Target, the alphaproteobacterial UPF0235 protein SAE02_22440: MPFKPVADGVRIAVRLTPKASRNAIAGIASSGQGETVLKVMVTAVPEAGKANEALIKLLAKEWGIAKSSISLVAGATDRNKIVHVAGDAADLMARLSHGGVIRTDT

Starting binder, a 124-residue nanobody: QVQLVESGGGLVQAGGSLRLSCAASERISRFADMGWFRQAPGKEREFVAAIVLALGFTDYADSVKGRFTISRDNNKNTISLQMNSLKPEDTAVYYCAAAKEDVFFYRASYFDHWGQGTQVTVSS

Backbone model:
């Protein structure tokens, strides 16, 4: 799964596509070796942190959380990113699994 | 300096079981993640199982899922790996590993501390 709970929140592997036709969470994909990523598209250009800002805004809106709780911990200049969402790990994991946006198989 | 000491390895017939243990010289709650890796001769060290120590969340390599179970005992400062339905392909040196910071992908390079390893040999 592209989500991992940690003591102070959830870490998320993201594959970001900038300059896309729409802003959307596009699903879950394999990144090799049993690893998975959350595919995200943003219309913003990949320059001057604009795509990163658009990513954070989209995730905040889609998950109903404050933008200030979302940060990048790796991949600021890379389309493969690790995002941190601060908060209660159990509550956040439940939100991320809600409504079938992200499939769970248990 | 952190020390990790594995035990419980040995020779077992296919279909059998073994339980590995890893004792830490510090409280395991000081680490973000602990886990098990293994290395067969001529192969790269590969991920087997991990646990997020603050939460008890576990994850497994696809090749061992359903057969292996990682657990922790905070009172004994140990993690364990219960290995059931063992196959000859499981033959390897098994290493305990710990990371002080959260890892996302279970790659060996993200783990800061390693045990010496314990040999597991599964005969057919």

The site lay mostly on the target's strands. From the binder's CDR3, F104 and F105 covered a patch around target A13 and I82, while L55 and F57 of CDR2 met target P5. Binder D33, D102 and R107 formed salt bridges with target K4, R11 and E35, respectively. Numbering is sequential along each chain and follows no antibody scheme. All structures and binding outcomes here were computed, and none was measured.

The first mutant was V103->D + F104->Y, in CDR3. V103 had a backbone hydrogen bond with target K4, and F104 lay against target P2, F3, K4, R11, I12, A13 and I82. The pair was predicted to hurt binding badly. No reliable pose emerged. Added charge and a hydroxyl may have been costly beside a largely nonpolar patch, though the two effects could not be separated.

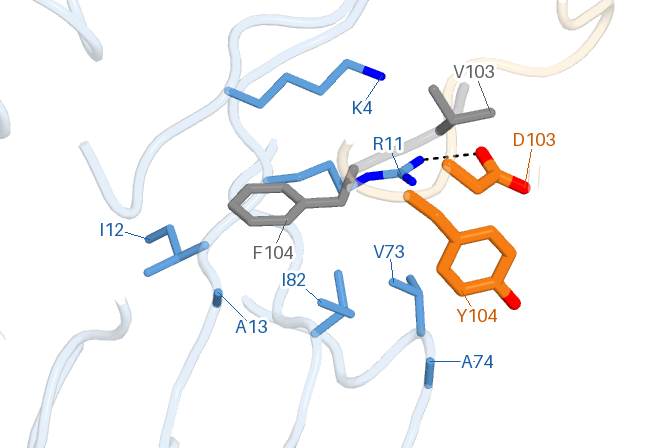
V103->D + F104->Y, with old side chains in gray, new ones in orange, and target K4, R11, I12, A13, V73, A74 and I82 in blue. Each close-up shows one of several predicted models, with close polar atoms joined by dashes; the text goes by what most predictions agree on, which may be fewer bonds.

A108->E changed a CDR3 residue that had no lasting contact with the target. Compared with the current lead, still the starting design, the mutant showed about the same predicted affinity and was not kept. The glutamate found no partner either, which probably explains why its charge mattered little.

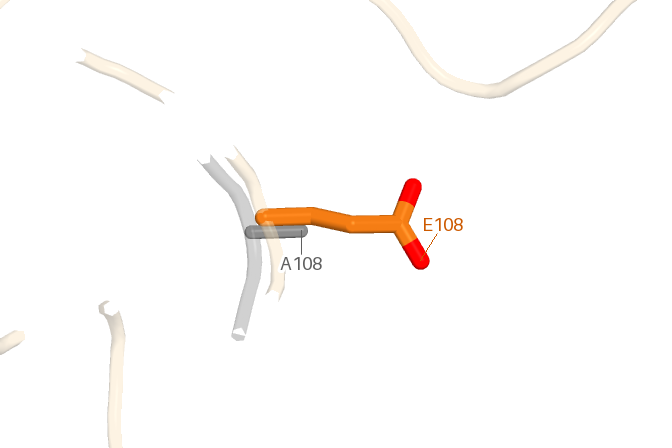
A108->E, with no target residue near enough to draw.

D33->E + Y106->L altered two neighbors of target K4: D33 in CDR1 formed a salt bridge with it, and Y106 in CDR3 grazed it. Together the edits strongly disfavored modelled binding, and the binder could not be placed with confidence. Glutamate keeps the charge but reaches farther, so it may have misaligned the bridge, although losing the tyrosine could also have mattered.

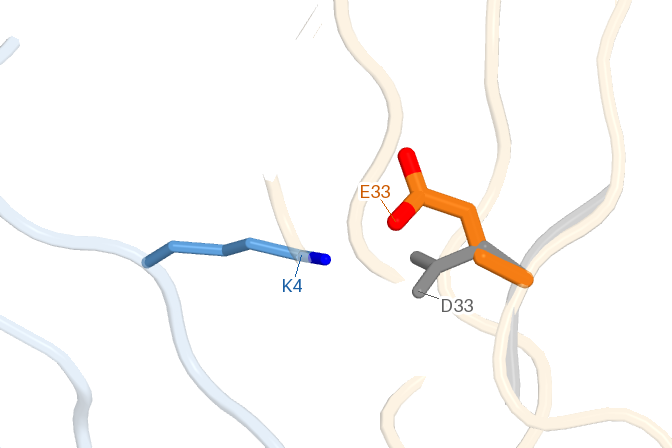
D33->E beside target K4, with the mutant laid onto the earlier pose.

Next came L55->F + V103->P. In CDR2, L55 rested on target P5 and V6, while V103 made its backbone hydrogen bond with target K4. The pair was predicted to help binding greatly, and this mutant became the current lead. F55 kept the leucine's contacts and also reached target A7 and A89, and P103 had backbone hydrogen bonds with target K4 and R11.

The pose shifted as well. Binder F104 now sat on target V73, A74 and I82, leaving its former patch to F105, and framework residues E44, E46 and F47 engaged target Q33. The larger ring plausibly covered more nonpolar surface while proline stiffened CDR3, but neither edit was tested alone.

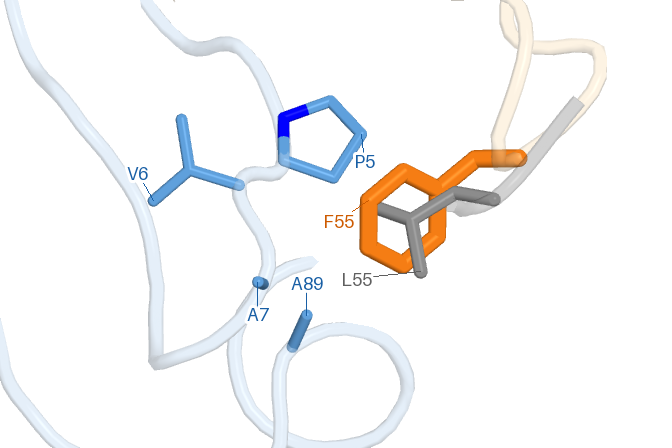
L55->F with target P5, V6, A7 and A89.

V52->I enlarged a CDR2 residue that only brushed target K4 and P5. Against the current lead, the mutant showed a large loss of predicted affinity. It gave no dependable pose, so contacts could not explain the loss. There may have been no room for even one more carbon.

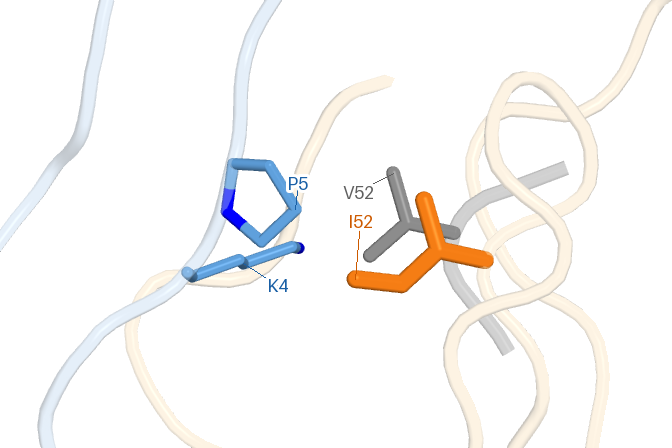
V52->I with target K4 and P5.

V52->N + Y106->E replaced the same valine along with Y106, which by now leaned on target K4. These edits disfavored binding in the prediction. The binder adopted a different pose, with N52 against target I82 and E106 making no consistent contact. An acid near a lysine might seem attractive, but no salt bridge appeared, and either polar replacement could have unsettled the earlier arrangement.

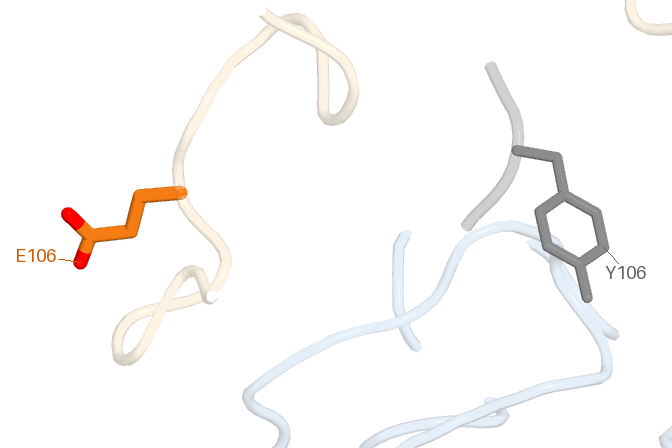
Y106->E, with the old binder laid onto the new pose and no target residue near enough to draw.

D59->E lengthened a CDR2 residue that touched target M1 and hydrogen-bonded to its backbone. The edit was predicted to hurt binding severely. E59 kept both interactions and binder F104 gained contact with target R11, but E44, E46 and F47 all lost target Q33. Holding M1 with a longer side chain may have tilted the framework away from that loop.

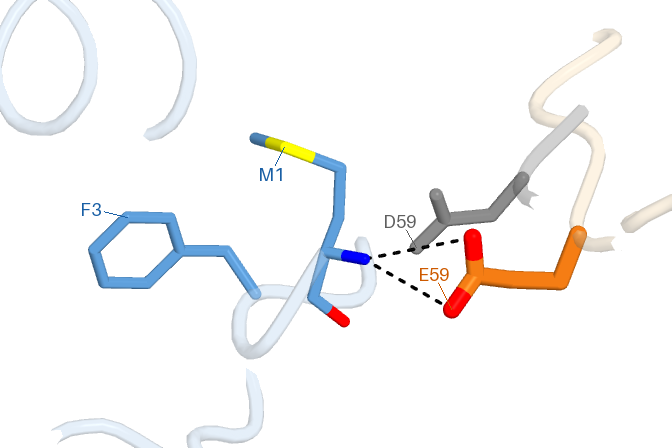
D59->E with target M1 and F3.

D33->Q + D59->W removed two binder acids, one paired with target K4 and the other bonded to the backbone of target M1. Relative to the current lead, computed affinity fell steeply. No trustworthy pose was found. Glutamine cannot form a salt bridge and tryptophan is far bulkier than aspartate, so either could have been responsible.

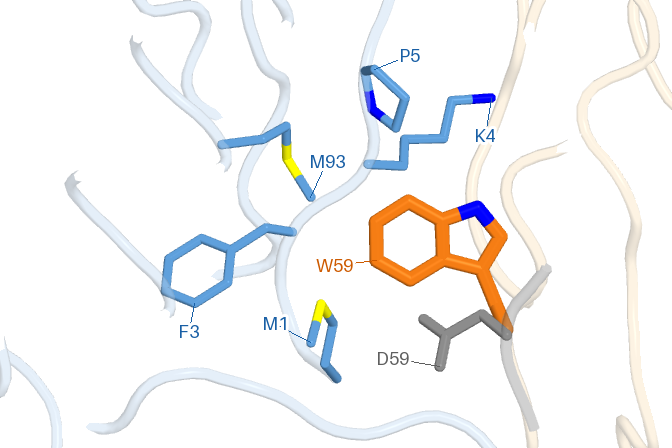
D59->W with target M1, F3, K4, P5 and M93, the mutant laid onto the earlier pose.

In F55->Y + D102->F, the old ring lay on target P5, V6, A7 and A89, while the old aspartate touched target V6 and formed salt bridges with K4 and R11. The combination heavily disfavored predicted binding and left the pose uncertain. A hydroxyl on a nonpolar surface and the loss of an acid beside two basic residues were both plausible causes.

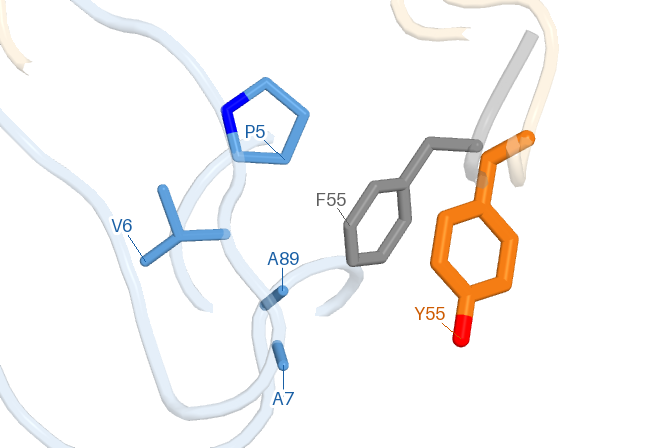
F55->Y with target P5, V6, A7 and A89, the mutant laid onto the earlier pose.

F104->Q + F105->E exchanged adjacent CDR3 rings. F104 covered target V73, A74 and I82, and F105 spanned target P2, F3, K4, R11, I12, A13 and I82. The edits were expected to do great harm to binding. The model settled on no convincing pose, probably because polar side chains could not replace the broad hydrophobic contact with the target's strands.

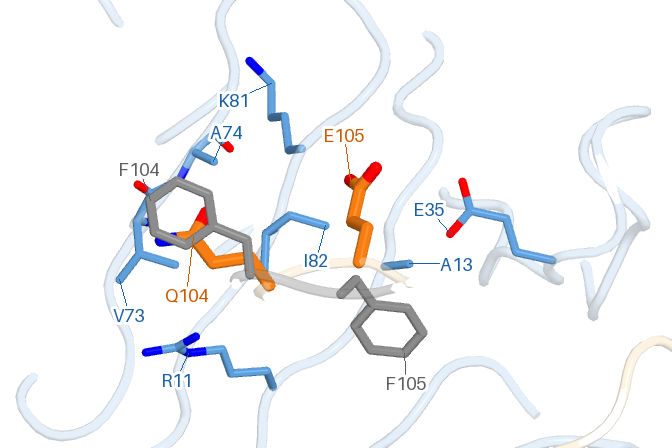
F104->Q + F105->E laid onto the earlier pose, with target R11, A13, E35, V73, A74, K81 and I82.

F57->I + F104->G changed a CDR2 ring that lay against target M1, K4, P5 and M93, together with the CDR3 ring on target V73, A74 and I82. The mutant had far lower predicted affinity than the current lead, and its placement was unresolved. Both edits removed aromatic surface, and glycine may also have loosened CDR3.

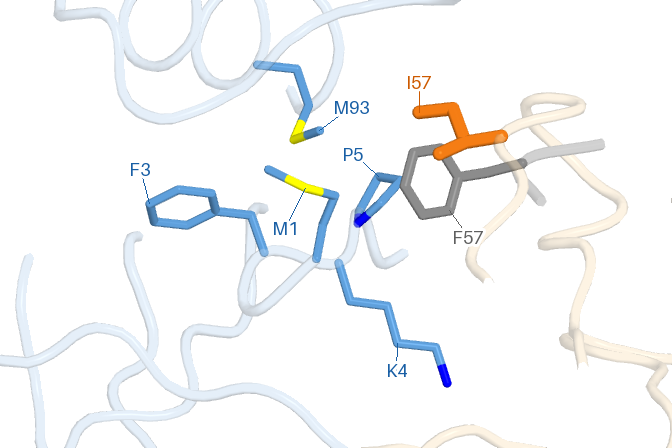
F57->I with target M1, F3, K4, P5 and M93.

A54->R put a long, basic side chain at a CDR2 position that had made no stable contact. The edit favored modelled binding, and the mutant became the current lead. R54 lay against target A7, a loop residue also touched by binder F55. It formed no salt bridge with the target, so the gain may have come more from its reach than from its charge.

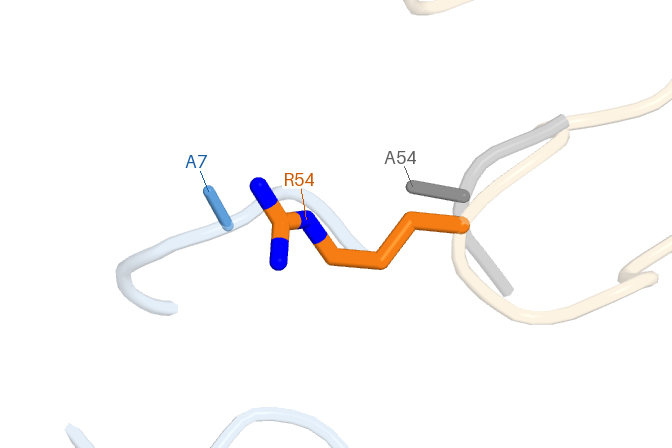
A54->R with target A7.

V52->I + D59->E combined two earlier edits on this new background, where V52 skimmed target K4 and P5 and D59 held target M1. The pair was predicted to weaken binding greatly. No credible pose resulted. Each edit had been costly alone, and apparently neither the pairing nor R54 made up for the added bulk.

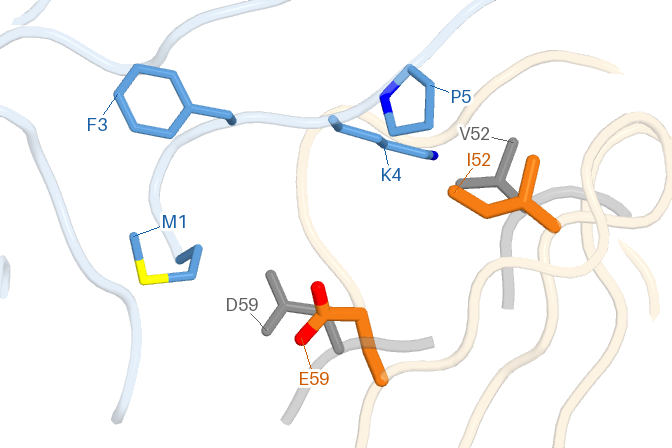
V52->I + D59->E with target M1, F3, K4 and P5.

F57->Y + D59->E altered two binder residues that touched target M1, with F57 also covering target K4, P5 and M93. Compared with the current lead, the mutant lost much of its computed affinity. Y57 retained only target P5 and M93, and E59 only the hydrogen bond to M1. Binder V52, F104 and F105 gained contacts with target K4, R11 and E35, respectively, but the framework released target Q33. That resembled the earlier D59->E mutant and suggested the same cause.

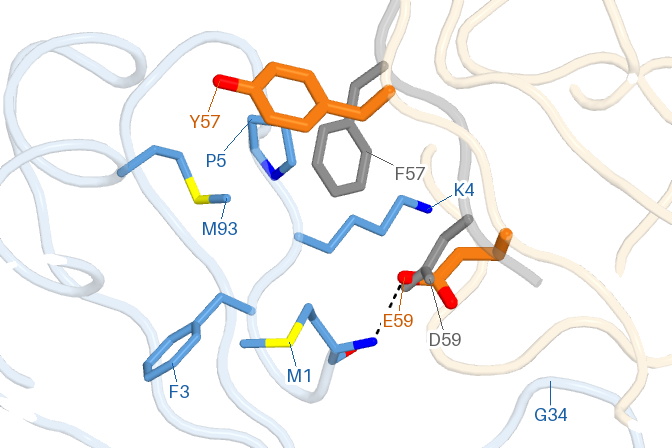
F57->Y + D59->E with target M1, F3, K4, P5, G34 and M93.

D59->E was then made alone in the current lead, again replacing the aspartate on target M1. It strongly disfavored predicted binding. E59 kept the hydrogen bond but no longer packed against M1. Binder F104 and F105 picked up target R11 and E35, yet the framework again lost target Q33. The extra methylene seemed sufficient to disturb that distant contact.

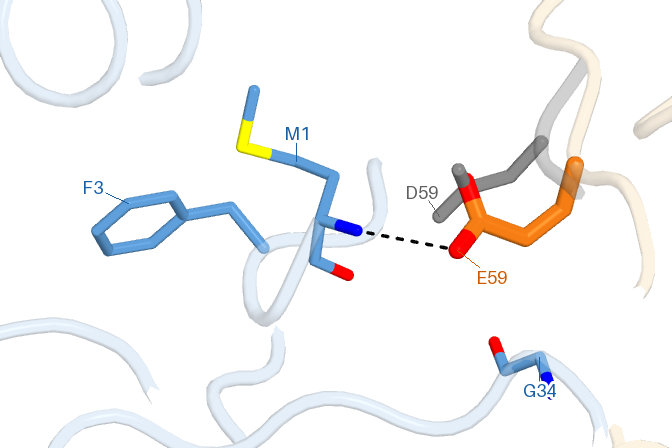
D59->E with target M1, F3 and G34.

D102->T changed a CDR3 acid that, in the current lead, touched target V6 and hydrogen-bonded to the backbone of target A7. The edit was predicted to be very damaging to binding, and no pose could be trusted. Threonine is neutral and branches close to the backbone, so it probably could not reproduce the carboxylate's interactions.

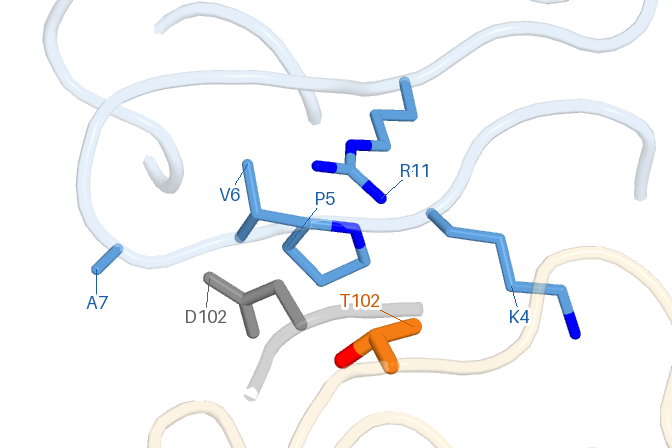
D102->T with target K4, P5, V6, A7 and R11.

F57->Y on its own added a hydroxyl to the ring lying on target M1, K4, P5 and M93. Predicted affinity was essentially unchanged, and the current lead stayed. Y57 gave up target M1, kept the other contacts and hydrogen-bonded to the backbone of target F3, apparently an even trade. This supported D59->E as the cause of the loss when the two were paired.

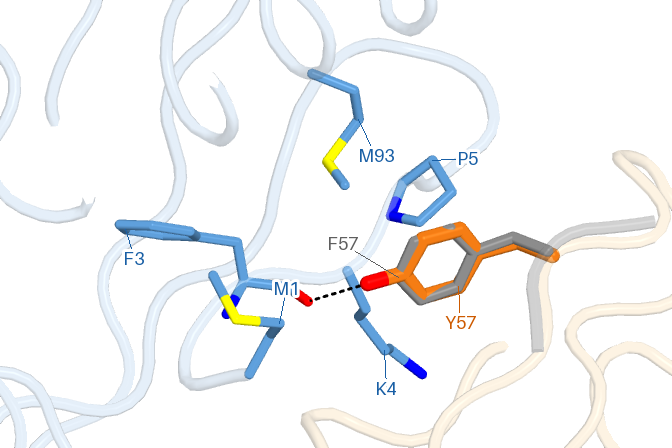
F57->Y with target M1, F3, K4, P5 and M93.

D59->F replaced the aspartate bonded to target M1 with a nonpolar ring. The edit sharply disfavored computed binding. F59 settled on target K4 and P5 and binder F104 reached target R11, but the bond to M1 and the framework's hold on target Q33 disappeared. As with glutamate, a larger residue here seemed incompatible with the framework's position.

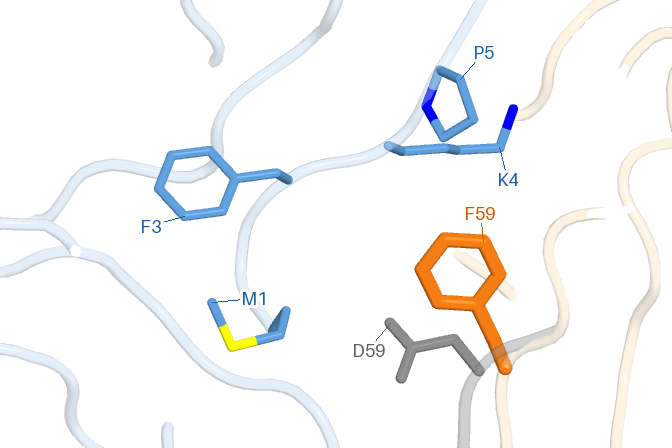
D59->F with target M1, F3, K4 and P5.

The best design overall carried A54->R + L55->F + V103->P: QVQLVESGGGLVQAGGSLRLSCAASERISRFADMGWFRQAPGKEREFVAAIVLRFGFTDYADSVKGRFTISRDNNKNTISLQMNSLKPEDTAVYYCAAAKEDPFFYRASYFDHWGQGTQVTVSS

It was predicted to bind far better than the starting nanobody, though confidence in its modelled interface was only moderate.

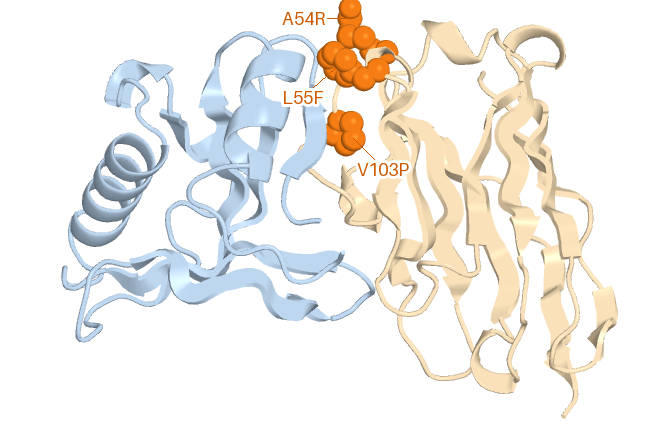
The whole final complex, with the target in pale blue, the binder in pale orange and side chains that differ from the start as orange spheres.

Against this target, the predictions favored aromatic rings on the nonpolar surfaces: binder F105 across the strands around target A13, F104 on target V73, A74 and I82, F55 along target P5 to A7 and A89, and either phenylalanine or tyrosine at 57 against target P5 and M93. F55 and P103 earned their place as a pair, while R54 added a separate gain at target A7.

They also favored keeping the binder's short acids, with D33 at target K4, D59 at the backbone of target M1 and D102 at the backbone of target A7. Single edits supported this for D59 and D102, whereas D33 was changed only in pairs. Binder R107 remained paired with target E35, and framework E44, E46 and F47 held target Q33, whose release repeatedly accompanied large predicted losses. The changes to avoid were larger side chains at binder positions 52 and 59, removal of the acid at 102, and polar replacement of the F104 and F105 pair. Even edits as conservative as V52->I and D59->E were predicted to cost a great deal of binding.